# Mutating a nanobody against a DUF1876 domain-containing protein

The target is a DUF1876 domain-containing protein: MSHTVEWKARLHIFEDDEGTTKAHLVLDTGTTALTGHGAAHCHPADANVPEIGDELAAGRAMNDLARKLLQAAERDIEGTGAPRPGTHQAAGWLL

The starting nanobody, numbered sequentially along its chain: QVQLVESGGGLVQPGRSLRLSCAASGYTIRNKAIAWYRQAPGKQRELVASIVNVEDIFYADSVKGRFTISRDNGKNTVYLQMNSLKPEDTAVYYCNVEVEDYWGQGTQVTVSS

Structure prediction before any mutation:
Amino acid sequence: MSHTVEWKARLHIFEDDEGTTKAHLVLDTGTTALTGHGAAHCHPADANVPEIGDELAAGRAMNDLARKLLQAAERDIEGTGAPRPGTHQAAGWLL
Amino acid sequence: QVQLVESGGGLVQPGRSLRLSCAASGYTIRNKAIAWYRQAPGKQRELVASIVNVEDIFYADSVKGRFTISRDNGKNTVYLQMNSLKPEDTAVYYCNVEVEDYWGQGTQVTVSS
Repeated sequence: MSHTVEWKARLHIFEDDEGTTKAHLVLDTGTTALTGHGAAHCHPADANVPEIGDELAAGRAMNDLARKLLQAAERDIEGTGAPRPGTHQAAGWLL
Repeated sequence: QVQLVESGGGLVQPGRSLRLSCAASGYTIRNKAIAWYRQAPGKQRELVASIVNVEDIFYADSVKGRFTISRDNGKNTVYLQMNSLKPEDTAVYYCNVEVEDYWGQGTQVTVSS
């Protein structure tokens, strides 16, 4: 069966007071929201290439969000009564 | 129509506290990411705090330990408790529904002797 939804996300990249590049990512699924956060310290060798800090912080925020989203899916699967510990495949979902 | 109304700003001395409120109407904030941003004169707007629920709260490093964000879904309201205020906290504070990009008009916080 075929199913289509659209989710909205916003990524905000900024430099804090200490010069660390940070990313704040929000995902809204229509029913809830999840956040992801990432940071990148300016390496001396990379001081003149701010895109590297942006890419690292954003990528880390996306990884953090992905982890939280998978955790949310795992909790929802547990709500169906599926077995939990030690399984890579829960309640018939392909993980 | 979506409205976000901030209140609770004012002029206070360093070391004092303020509590900001953001009341939403025309939009239900339950399960949504709500944030406080601030903008000081001549600076870019910066994220101060964000909340989805008690397990998903973010604070800027400059305010950790001093500010607390909270929400009351029954009152459709988000709060920012600001303790140990410093002159560098002087700014207009804005409430924001992050993904929908809804903003309030802001409330001025001035920390000065």

All structures and binding effects here are computed estimates, untested by experiment.

## 1. Binder position 96

Does phenylalanine in place of Asn96, in CDR3, weaken or strengthen association with the target?

It is predicted to weaken it. Asn96 hydrogen-bonds to target Arg10, whereas the ring only rests against that arginine. A modest polar side chain probably suits this charged neighbor better. The starting design remains the parent sequence.

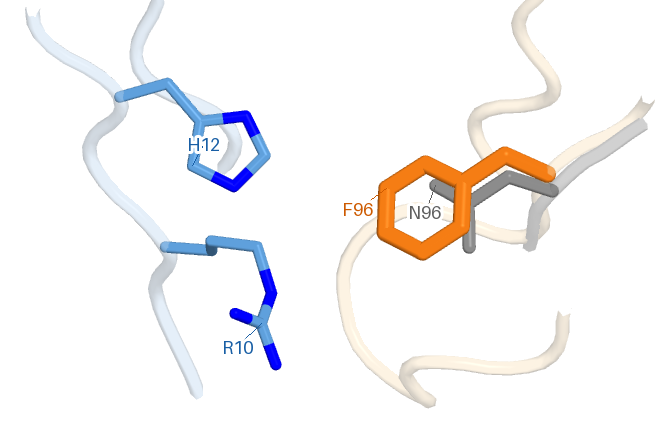
Phenylalanine (orange) in place of Asn96 (gray), with target Arg10 and His12 (blue). Only one of the repeated predictions is pictured each time, with dashes for its possible hydrogen bonds; the description keeps to bonds found in a majority of the models.

## 2. Binder position 100

Is binding impaired by leucine in place of Glu100, in CDR3?

Not at all; predicted binding is enhanced. Glu100 forms a salt bridge with target Lys8 but lies near the target's negative Asp28. Leucine packs against Asp28, and binder Lys32 gains contact with target Thr31 and Thr32. Relief from repulsion plausibly outweighs the lost bridge. This variant becomes the parent sequence.

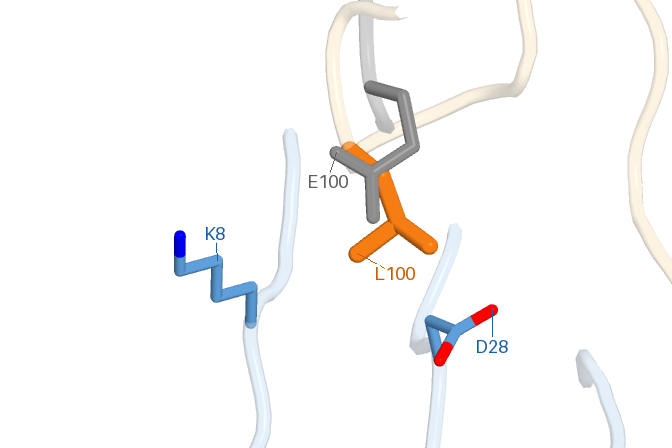
Leucine in place of Glu100, with target Lys8 and Asp28.

## 3. Binder position 98

Should glutamine in place of Glu98, in CDR3, be avoided?

Yes, modeled binding drops. On the target, Glu98 pairs with Arg10, hydrogen-bonds to His12 and lies against Val26. Glutamine, similar in shape but neutral, only grazes the surface, suggesting that the charge holds this side chain in place. Glu98 stays.

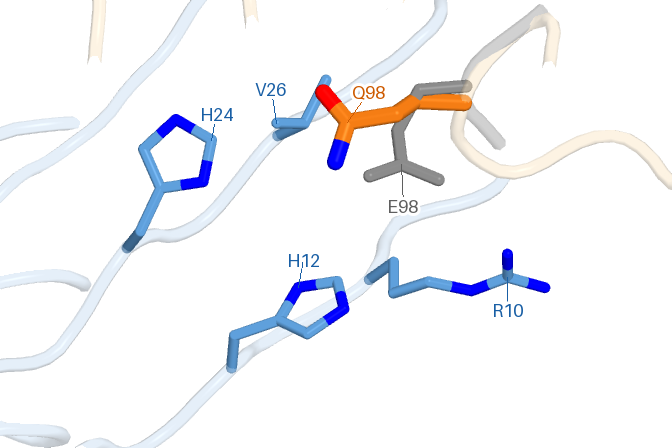
Glutamine in place of Glu98, with target Arg10, His12, His24 and Val26.

## 4. Binder position 32

Is asparagine in place of Lys32, in CDR1, an upgrade?

No, it is a large predicted downgrade. Lysine forms a salt bridge with target Asp28 and engages the adjoining target loop, bonding to the Gly30 backbone and resting on Thr31 and Thr32. Asparagine manages only a hydrogen bond to Asp28, probably for lack of reach and charge. Lys32 is kept.

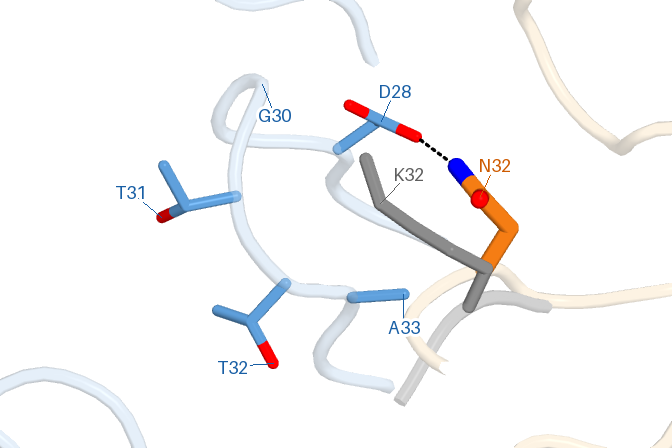
Asparagine in place of Lys32, with target Asp28, Gly30, Thr31 and Thr32.

## 5. Binder position 58

Does glutamate in place of Phe58, in CDR2, weaken or strengthen the association?

It weakens it greatly in the model. The ring sits against target Phe14 and His24, while glutamate retains only His24. Binder Leu47 picks up contact with Phe14, but this aromatic patch seems to prefer a ring to a carboxylate. Phe58 remains.

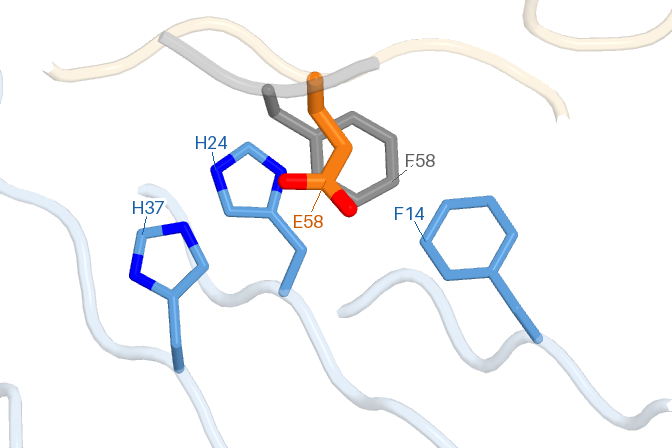
Glutamate in place of Phe58, with target Phe14, His24 and His37.

## 6. Binder position 32

Is binding impaired by threonine in place of Lys32?

Yes, it is predicted to be severely impaired. Threonine merely brushes target Ala33, giving up lysine's bonds to target Asp28 and Gly30. As with asparagine, binder Asn31 also loses a backbone hydrogen bond to target Thr32. Short, neutral side chains appear inadequate here, and lysine stays.

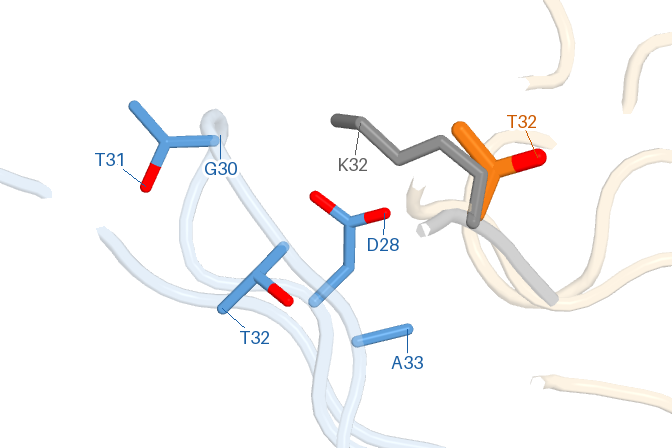
Threonine in place of Lys32, with target Asp28, Gly30, Thr32 and Ala33.

## 7. Binder position 99

Should isoleucine in place of Val99, in CDR3, be avoided?

Yes, computed binding drops sharply. Valine nestles among target Lys8, Ala9, Arg10 and Val26. Isoleucine trades packing against Arg10 for Asp28, and binder Lys32 stops resting on target Thr31 and Thr32. The extra carbon may be too much for a snug site. The parent sequence is unchanged.

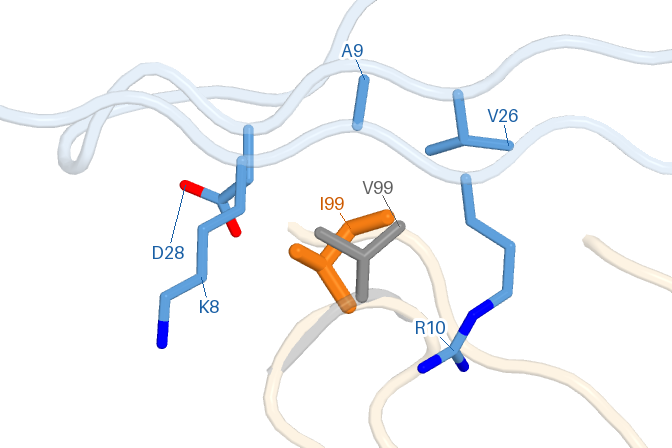
Isoleucine in place of Val99, with target Lys8, Ala9, Arg10, Val26 and Asp28.

## 8. Binder position 56

Is asparagine in place of Asp56, in CDR2, an upgrade?

No, the prediction is more of a sidegrade. Asparagine loses some packing against target Thr35 but keeps the hydrogen bond to it, so the negative charge looks dispensable. With no clear gain, Asp56 is retained.

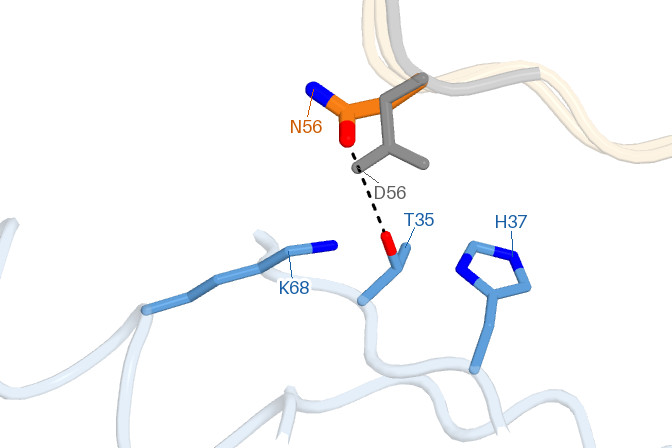
Asparagine in place of Asp56, with target Thr35, His37 and Lys68.

## 9. Binder position 101

Does tyrosine in place of Asp101, in CDR3, weaken or strengthen the association?

It is expected to weaken it substantially. The salt bridge to target Arg10 disappears, and tyrosine finds no lasting partner. Binder Asn31 and Lys32 also lose contacts with the target loop, so the bridge may help seat the whole nanobody. Asp101 stays.

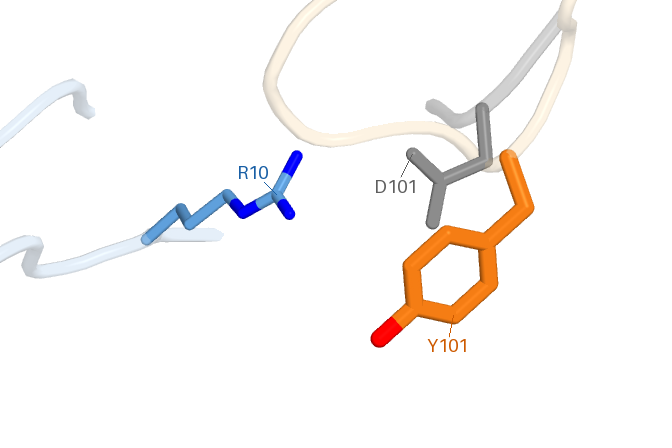
Tyrosine in place of Asp101, with target Arg10.

## 10. Binder position 96

Is binding impaired by glycine in place of Asn96?

Yes, modeled binding is impaired. In the current parent sequence, Asn96 only skims target Arg10, and glycine makes no stable contact. However, binder Glu98 exchanges its Arg10 salt bridge and its bond to target His12 for other hydrogen bonds. Asn96 may therefore play a supporting role, and it is kept.

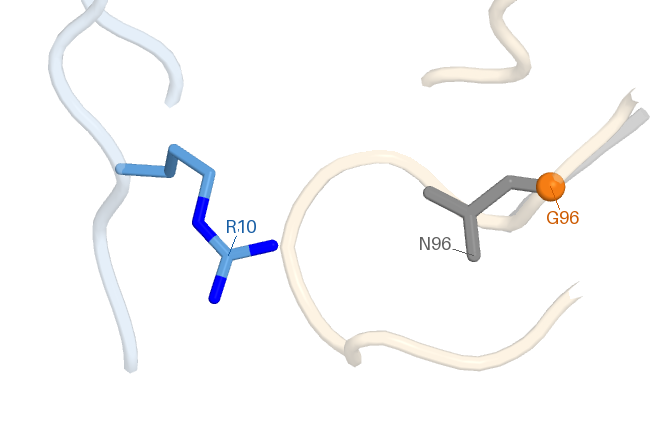
Glycine in place of Asn96, with target Arg10.

## 11. Binder position 101

Should glutamate in place of Asp101 be avoided?

Yes, predicted binding falls steeply. Although glutamate keeps the charge, it loses the salt bridge and hardly meets target Arg10. One additional methylene apparently puts the carboxylate out of position. The mutation is discarded.

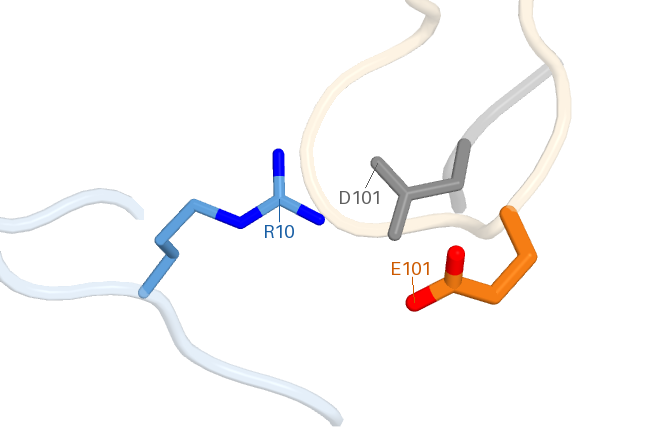
Glutamate in place of Asp101, with target Arg10.

## 12. Binder position 100

Is arginine in place of Leu100 an upgrade?

No, it is a computed sidegrade. Arginine gains a salt bridge with target Asp28 and a hydrogen bond to the target's Gly30 backbone, but binder Lys32 loses those very interactions. The two positive side chains seem to compete for one site. Leu100 remains.

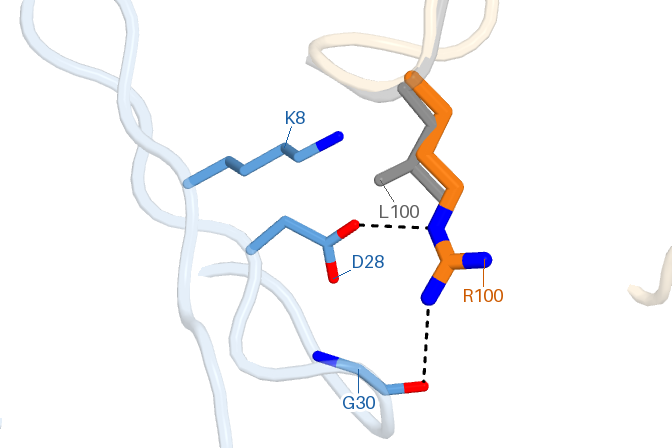
Arginine in place of Leu100, with target Lys8, Asp28 and Gly30.

## 13. Binder position 56

Does tyrosine in place of Asp56 weaken or strengthen the association?

It weakens the predicted association. Tyrosine leans against target Lys68 and abandons target Thr35. Since asparagine keeps the Thr35 hydrogen bond and is tolerated, that bond is probably what matters here. Asp56 stays.

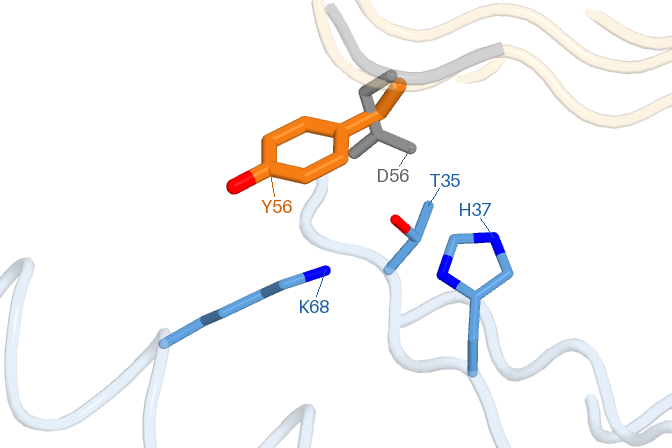
Tyrosine in place of Asp56, with target Thr35, His37 and Lys68.

## 14. Binder position 101

Is binding impaired by tryptophan in place of Asp101?

Yes, heavily, according to the model. Tryptophan lies against target Arg10 but cannot form a salt bridge, and binder Asn31 and Lys32 again shed contacts with the target loop. Aromatic rings often pair well with arginine, yet this site seems to need a short acid. Asp101 is retained.

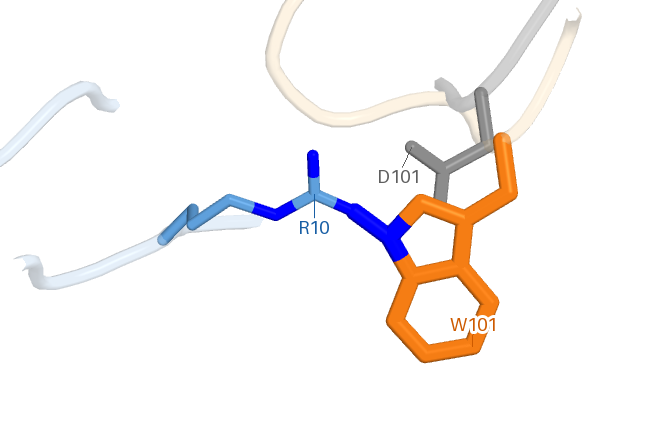
Tryptophan in place of Asp101, with target Arg10.

## 15. Binder position 99

Should proline in place of Val99 be avoided?

No, it boosts predicted binding. Proline keeps packing against target Lys8, Ala9 and Arg10 while exchanging Val26 for Asp28, and binder Leu100 now reaches target Lys8. More compact than isoleucine, proline also restricts the backbone, which may steady CDR3 in a suitable shape. This variant becomes the parent sequence.

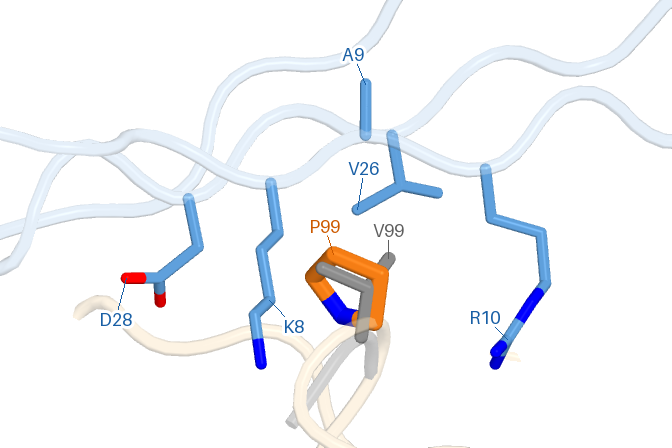
Proline in place of Val99, with target Lys8, Ala9, Arg10, Val26 and Asp28.

## 16. Binder position 33

Is valine in place of the binder's Ala33, in CDR1, an upgrade?

No, it is a predicted downgrade. Valine packs against target Val26 and Ala33, which alanine scarcely reaches. However, binder Asn31 and Lys32 lose their packing against the target loop, so the added bulk may push CDR1 away. Alanine stays.

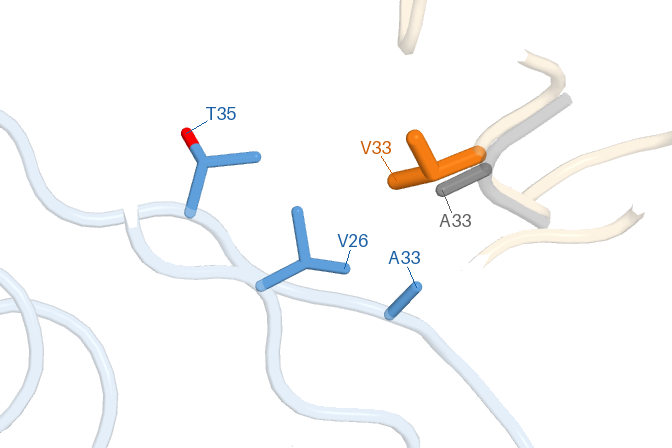
Valine in place of binder Ala33, with target Val26, Ala33 and Thr35.

## 17. Binder position 31

Does serine in place of Asn31, in CDR1, weaken or strengthen the association?

It is predicted to do neither. Serine preserves the packing and backbone hydrogen bond with target Thr32, along with the backbone-to-backbone bond to target Ala33. Reliance on the main chain likely explains this tolerance. Asn31 is kept.

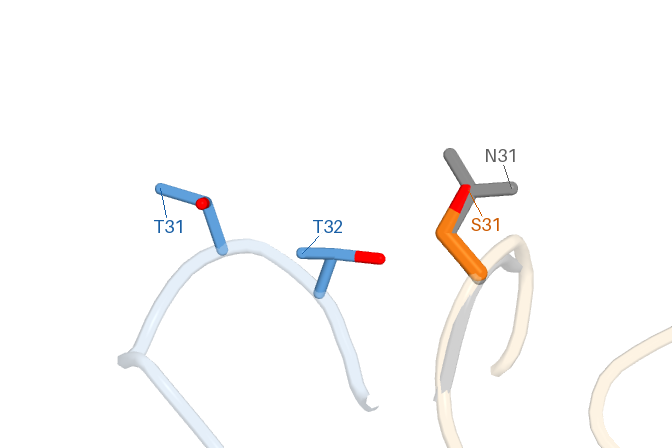
Serine in place of Asn31, with target Thr31 and Thr32.

## 18. Binder position 31

Is binding impaired by glycine in place of Asn31?

No, modeled binding is about the same. Glycine gives up packing against target Thr32, but the hydrogen bonds to target Thr32 and Ala33 survive without a side chain, again pointing to the backbone. The parent sequence stands.

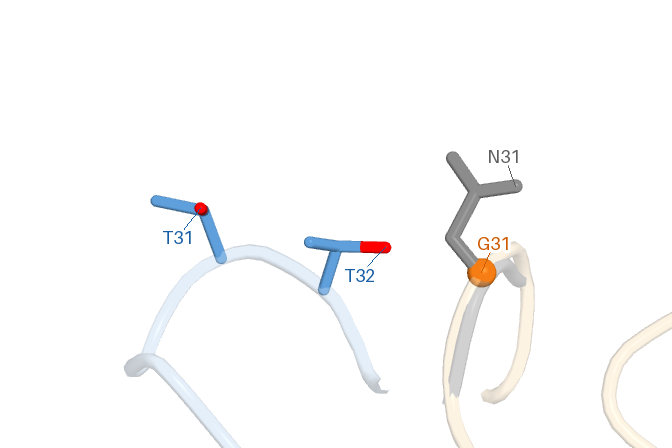
Glycine in place of Asn31, with target Thr31 and Thr32.

## The resulting design

The best design carries proline in place of Val99 and leucine in place of Glu100. It is predicted to bind far better than the starting nanobody, and its interface is modeled with confidence.

Its sequence: QVQLVESGGGLVQPGRSLRLSCAASGYTIRNKAIAWYRQAPGKQRELVASIVNVEDIFYADSVKGRFTISRDNGKNTVYLQMNSLKPEDTAVYYCNVEPLDYWGQGTQVTVSS

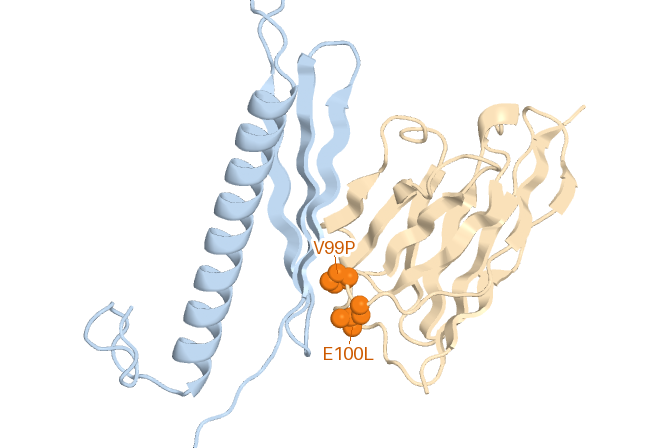
The final complex, with the target pale blue, the binder pale orange, and binder Pro99 and Leu100 as orange spheres.

## What this target wants from a binder

The predictions favor precisely placed charges: binder Lys32 for target Asp28 and the adjoining loop, and binder Glu98 and Asp101 for target Arg10. They also favor aromatic Phe58 against the target's Phe14 and His24, and a compact residue at binder position 99, with proline the best of those tried.

Elsewhere on the binder, position 100 accepts leucine or arginine, position 56 suits a small hydrogen-bonding partner for target Thr35, and position 96 prefers asparagine to phenylalanine or glycine. Position 31 seems to work through its backbone and tolerates smaller residues.

The predictions argue against an acid at binder position 58 or 100, short neutral residues at 32, removing the charge at 98, and extra bulk at 33, 56 or 99. At 101 they disfavor every replacement tried, even glutamate.